# Fitting an antibody to an acyl carrier protein

The target, actinorhodin polyketide synthase acyl carrier protein from Catellatospora: MSTMSEFTIEDVRRVLRDVAGASSVDLDGDISQTSFADLGYDSLALLETTARLQRDLSIKLPDDAVLAIRTPAQLIDLVGTARSVRS

The starting binder, an antibody Fv: VH: EVQLVQSGAELKKPGESLKISCKASGYIFILVWMVWVRQMPGEGLEWMGSIFPVLLVERYSLSFEGRVTFSVDKSTTTAYLQWSSLKVSDSAIYYCARKELFPYIPGELDPWGQGTLVTVSS VL: DIVMTQSPSSLSASVGDRVTITCRASQSIGNKVNWYQQKPGKAPKVLIYAASNRPSGIPSRFSGSGSGSHFTLTISSLQPEDFATYYCQEYRSPEEPTFGQGTKVEIK

This is the structural model for those sequences.
């Protein structure tokens, strides 16, 4: 893959499954506006998710951004924007 | 309720500086793009550029790059549009607008501020 | 950059007429078009998002269609309050929305 692809809802699903293991909540539905708490992911799981994304995508996310995230849609926008400023 | 309240009308002379504001409330300000749009008298809408507050990422259209500066104050949830040296051709109404979150509110601008009329005349 | 070309630039129609406004993108953008209404002295208001979806509170006489590079906004029965300028707006670029030049709708 010669160019970075968009960070999508499917990428969020994949990372959430990898980090927190199996979840009782169906991640295949329309989850973009559902809070991570309502999806069964606590603050520790979210911190681990964002730490992994920073590492895997070679991006930096400020602490106030990480603490403010509530939904997959917000995470997609944050990560996508952070990647767009890399050269 | 999400609101964007812009600063009042400005009457300026060419060469003067100006900073106009857009106060946001009712949403998580730092996680959402703020967009600036110009509308010259009797003309259409022009995207000027955008700022993502938490990362301070600024995007400028080619027409406005180097002509204006965007900034934010996270503590007051306020976005700013600034000129260092106004021209008569900068006379227009300037709107701020919130860019809705991807992917299920796909890039629509809602809400908009009420607009700030800037008049530059010698 | 994506160029959005609207047509017509203006039109006159009677109350009750069906009005169609088109917007062409310079490259394929899927369904990534929004439509706005702007009345004189007011900020624009969203009418249609993602080419064809109508937000709550927008009258059913407004509809959008199209995909790829050709999009339409239709007002099925023009009302007196529909005097306004209508803009399409693309958002395929991640952070850089662009607008068509607008279509002014006047009632005869």

The site lay mainly on the target's helices from D64 to V85, with nearby loop residues such as S32 and P62. Heavy-chain CDR-H1 sat over target A68, CDR-H2 surrounded target T81, and CDR-H3 reached target I76 and S32. Numbering is sequential along each chain. Every structure and binding outcome here was computed rather than measured.

## CDR-H1 and its neighbouring loops

The first design combined heavy-chain L31->P, F52->H and F102->Y, and for predicted binding it was highly detrimental. The leucine had rested against target A65, A68, I69 and Q74, and heavy-chain F52 against target D77, L78 and T81. Proline restricts the backbone and histidine is more polar than phenylalanine, so either could have disturbed this packing, but no reliable pose emerged.

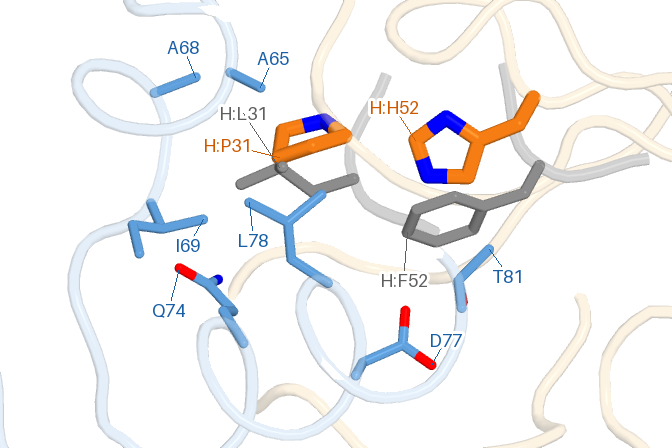
Heavy-chain L31->P and F52->H, with old side chains gray, new ones orange, and target A65, A68, I69, Q74, D77, L78 and T81 blue. Throughout, dashed lines are the polar contacts of just the one model drawn; some don't hold up in repeat predictions, and the text doesn't count them.

In the model, heavy-chain L31->P, F52->Y and L101->N appeared to leave the binder far worse at binding. All three original residues had touched the target's helices, heavy-chain L101 at target Q74. The variant could not be placed with confidence, and the repeated proline was only a suspect.

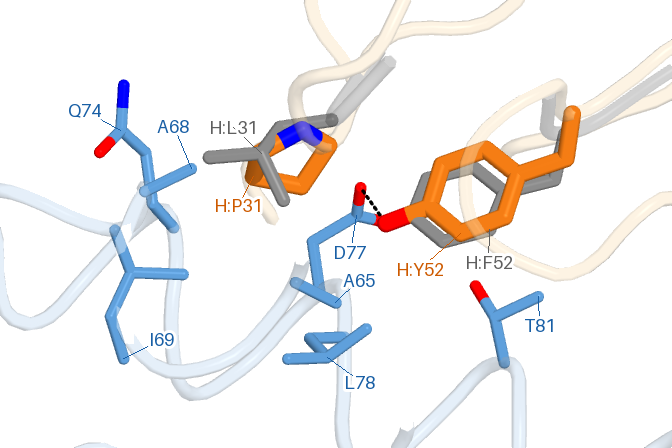
Heavy-chain L31->P and F52->Y beside target A68, I69, Q74, L78 and T81.

With heavy-chain I28->V, L31->F and Y104->W, binding was expected to fall far below the running best. Heavy-chain I28 had only grazed the target, while heavy-chain Y104 had leaned on target S32. The two enlarged side chains may have crowded the interface, although the new pose was too uncertain to tell.

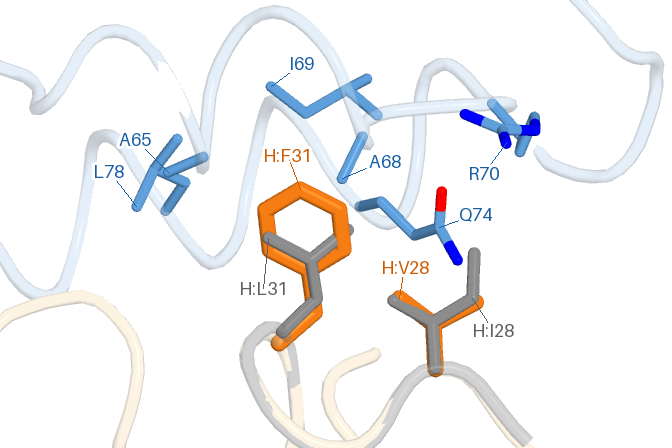
Heavy-chain L31->F and I28->V near target A65, A68, I69, R70 and Q74.

The variant with heavy-chain L31->K, V57->T and Y104->W lost much of its predicted affinity. Lysine brought charge to a largely nonpolar patch, and threonine added a hydroxyl where valine had met target T81 and V85. Burying polar groups is costly, but without a dependable structure that explanation remained a guess.

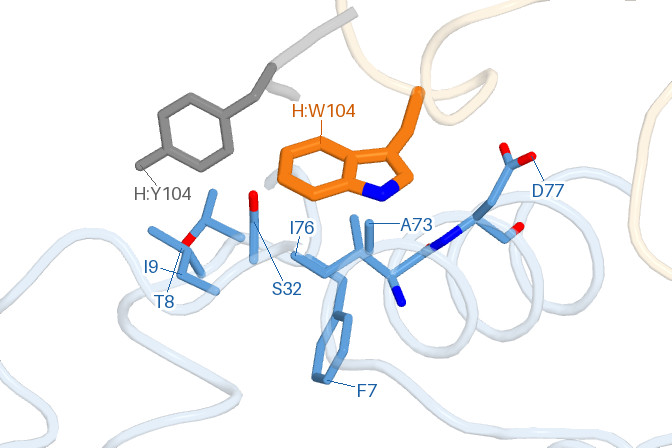
Heavy-chain Y104->W, laid onto the earlier design's pose, among target I9, S32, A73 and I76.

## Around CDR-H2 and CDR-H3

As far as binding went, heavy-chain V54->L, F102->N and Y104->P were predicted to be very harmful. The valine had sat against target D64 and A65, and the two aromatics against target I76 and S32. No convincing complex formed, perhaps because CDR-H3 had lost both rings or because leucine needed more room.

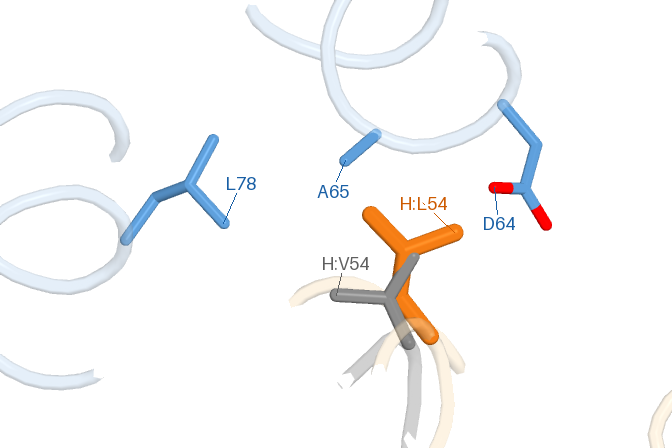
Heavy-chain V54->L, laid onto the earlier design's pose, beside target D64, A65 and L78.

Heavy-chain L31->Y, R59->N and F102->Y appeared to make the modelled binder much weaker. The arginine had hydrogen-bonded to target S84, which the shorter asparagine might not reach, and tyrosine put a broad ring in the leucine's place. The binder's position was again unresolved.

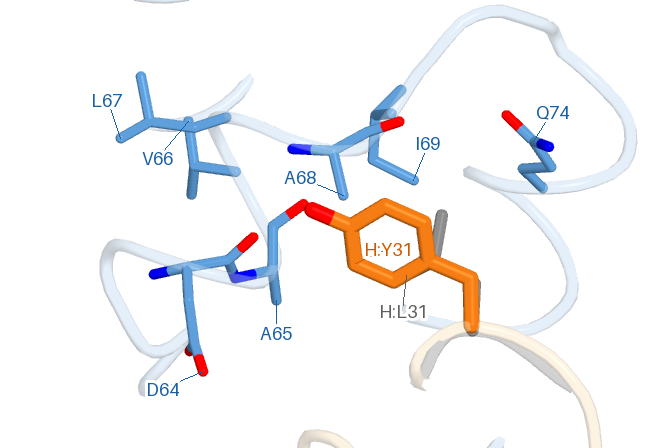
Heavy-chain L31->Y, laid onto the earlier design's pose, near target A65, A68, I69 and Q74.

With heavy-chain F52->Y, L101->N and P103->L, binding was expected to increase, and this design replaced the start as the running best. Tyrosine kept the ring's contacts with target D77, L78 and T81 and added a hydrogen bond to the backbone of target L78. Asparagine traded packing on target Q74 for hydrogen bonds to target D77 and the backbone of target A73.

The new leucine found no stable contact, and heavy-chain W33 lost its bond to target T81, but the added polar links plausibly outweighed this. The same tyrosine and asparagine had fared badly alongside heavy-chain L31->P, which cast further suspicion on that proline.

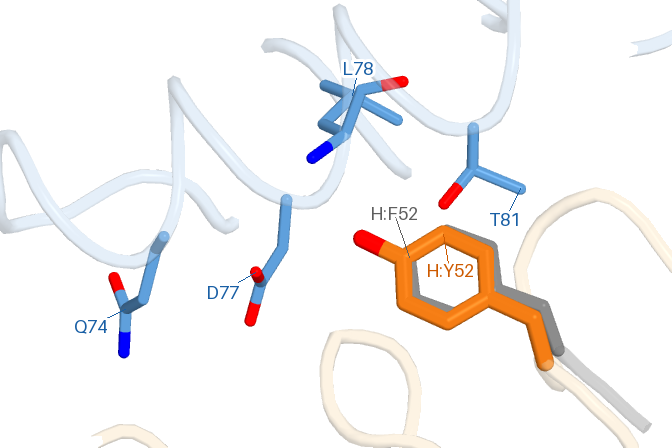
Heavy-chain F52->Y beside target Q74, D77, L78 and T81.

The heavy-chain L55->Y and R59->Y variant suffered a large loss of predicted affinity. The leucine had nestled among target P62, L78, T81 and A82, a mostly hydrophobic spot that may not suit a longer, hydroxyl-tipped ring. With no trustworthy pose, neither change could be singled out.

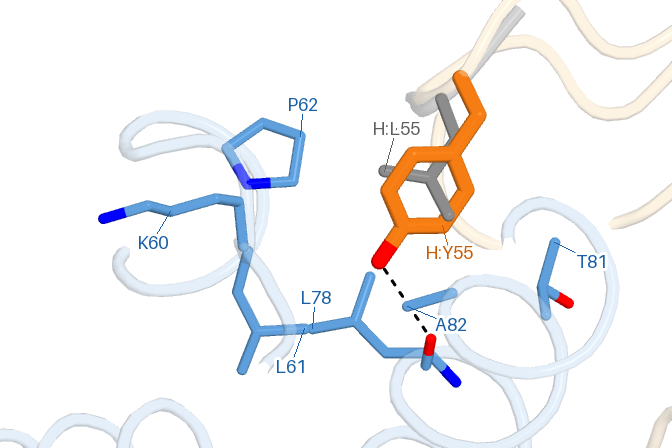
Heavy-chain L55->Y among target P62, L78, T81 and A82.

## CDR-L3 alongside the heavy chain

For predicted binding, heavy-chain L31->I with light-chain E95->W was beneficial, and both were carried forward. Isoleucine preserved the leucine's contacts with target A68, I69 and Q74, while tryptophan reached target S84 from a position that had lacked a steady partner. Heavy-chain W33 regained its bond to target T81, and target D77 exchanged its bond with heavy-chain N101 for one with the backbone of heavy-chain L103. Either change could have driven the gain.

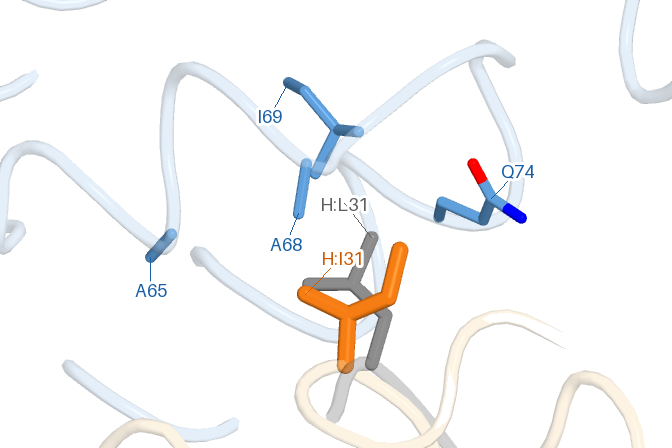
Heavy-chain L31->I against target A65, A68, I69 and Q74.

In the model, heavy-chain F102->Y with light-chain P94->K and E96->S appeared to improve binding, making this the running best. The lysine formed a salt bridge with target E6, where proline had made no lasting contact. Tyrosine kept the existing backbone bond to target D77, and serine, like the glutamate before it, had no steady partner.

The backbone of heavy-chain N101 also bonded to target D77, while light-chain W95 left target S84. A better charge match to this acidic target was a reasonable explanation, though no design isolated it.

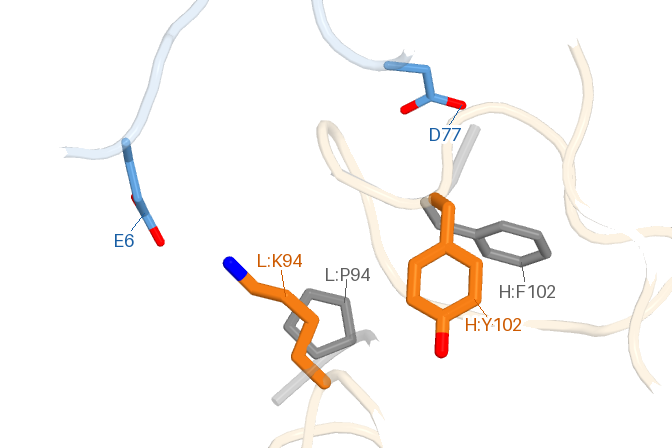
Heavy-chain F102->Y and light-chain P94->K with target E6 and D77.

## The heavy-chain loops along the target's helices

Once heavy-chain V54->T, Y102->H and L103->R were introduced, binding was expected to decrease relative to the running best. Threonine added a hydrogen bond to target D64, and arginine engaged target S32 and Q33. However, heavy-chain positions 101 to 103 all lost their backbone bonds to target D77, and heavy-chain Y52 lost its bond to target L78. The new contacts, including a side-chain bond from heavy-chain N101 to target D77, apparently could not compensate.

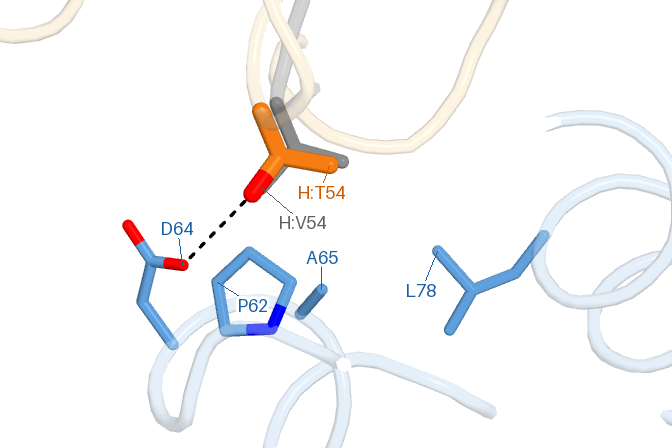
Heavy-chain V54->T beside target P62, D64, A65 and L78.

The design with heavy-chain I31->W, Y52->R and N101->L lost a great deal of computed affinity. It put bulk against target A68 and I69, removed the ring lying on target L78 and T81, and placed a nonpolar side chain near target D77. Any of these might explain why no credible pose was found.

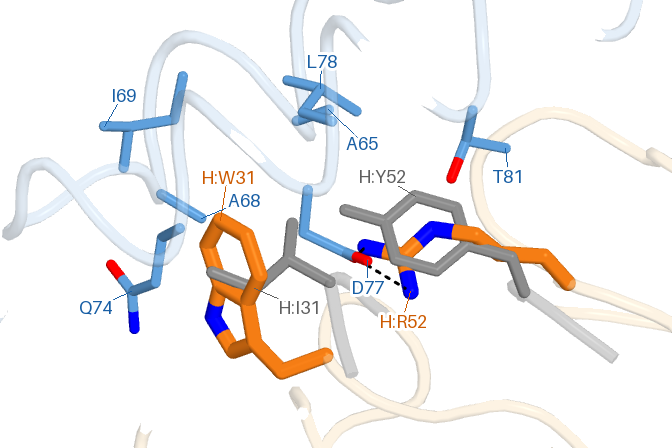
Heavy-chain I31->W and Y52->R near target A68, I69, D77, L78 and T81.

Where binding was concerned, heavy-chain I31->S and W33->N were predicted to be strongly detrimental. Serine still touched target A68 but no longer I69 or Q74, and asparagine kept neither the tryptophan's packing nor its hydrogen bond at target T81. Both side chains were probably too small to fill their places, and fresh contacts at target E6, Q33 and S84 did not rescue the design.

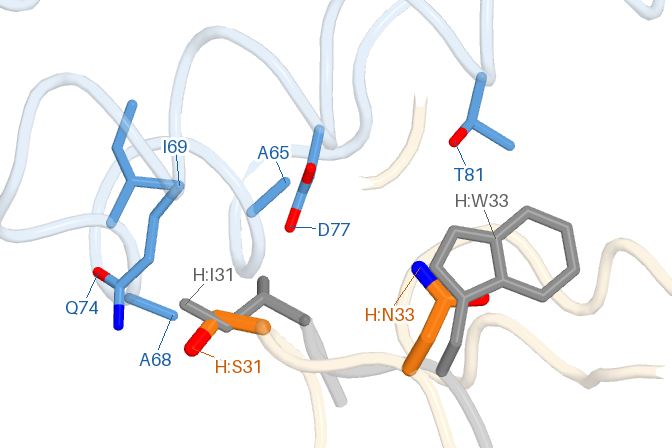
Heavy-chain I31->S and W33->N with target A68, I69, Q74 and T81.

Heavy-chain L55->F and L103->R appeared to leave the modelled binder worse at binding. Phenylalanine met the same target residues as leucine had. Arginine, however, gave up the backbone bond to target D77 and the packing on target D77 and G80, merely brushing target S32, Q33 and A73. Heavy-chain W33 also came away from target T81. Both designs with this arginine had scored worse, which implicated it without proving the case.

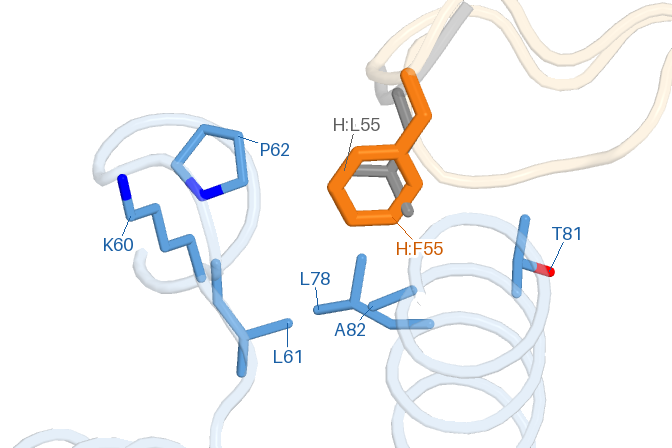
Heavy-chain L55->F among target P62, L78, T81 and A82.

With heavy-chain R59->N, N101->A and L103->M, binding was expected to drop steeply from the running best. The arginine had by then only skimmed target S84, so CDR-H3 was the likelier cause. Alanine and methionine both lacked their predecessors' backbone bonds to target D77, and methionine lay against target S32 instead. Heavy-chain Y104 left target I9, S32 and I76 and bonded to target D30, suggesting that the loop had shifted.

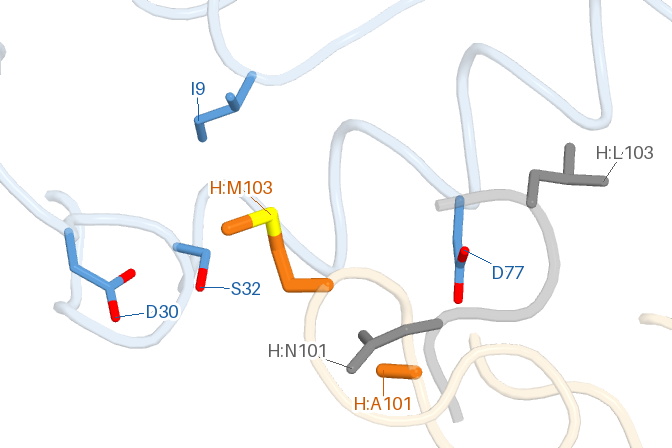
Heavy-chain L103->M and N101->A, with the old binder laid onto the new pose, near target I9, D30, S32 and D77.

## What this target wants

The best design overall carried heavy-chain L31->I, F52->Y, L101->N, F102->Y and P103->L with light-chain P94->K, E95->W and E96->S. It was predicted to bind far better than the start, through a confidently modelled interface.

Its sequence: VH: EVQLVQSGAELKKPGESLKISCKASGYIFIIVWMVWVRQMPGEGLEWMGSIYPVLLVERYSLSFEGRVTFSVDKSTTTAYLQWSSLKVSDSAIYYCARKENYLYIPGELDPWGQGTLVTVSS VL: DIVMTQSPSSLSASVGDRVTITCRASQSIGNKVNWYQQKPGKAPKVLIYAASNRPSGIPSRFSGSGSGSHFTLTISSLQPEDFATYYCQEYRSKWSPTFGQGTKVEIK

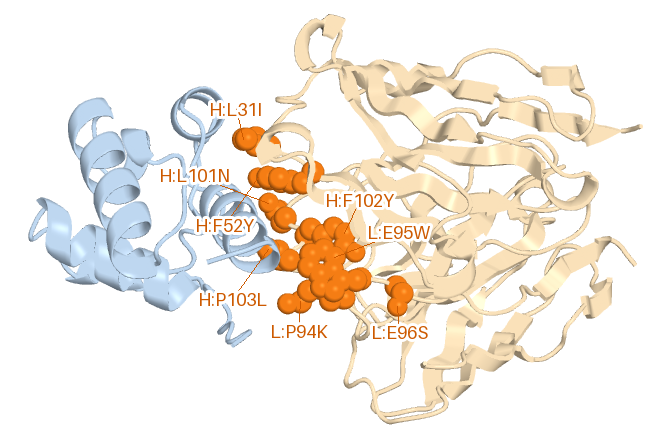
The whole final complex, with the target pale blue, the binder pale orange and side chains that differ from the start as orange spheres.

The predictions favored medium-sized aliphatic side chains along the helices: heavy-chain I31 on target A68, I69 and Q74, and heavy-chain L55 on target P62, L78, T81 and A82, supported by heavy-chain I30, V54 and V57. They also favored aromatics that both pack and hydrogen-bond, with heavy-chain W33 at target T81 and heavy-chain Y52 at target L78.

In CDR-H3, the preferred arrangement offered the backbone of heavy-chain N101, Y102 and L103 to target D77, while heavy-chain Y104 covered target I9, S32, A73 and I76. Lysines suited the acidic edges, with heavy-chain K74 at target D64 and light-chain K94 at target E6.

Because changes always came in groups, the warnings are inferences. The predictions argued against proline, aromatic, charged or small polar residues at heavy-chain 31, rings at heavy-chain 55, shrinking heavy-chain W33, and replacements such as arginine at heavy-chain 103 that may draw the CDR-H3 backbone away from target D77.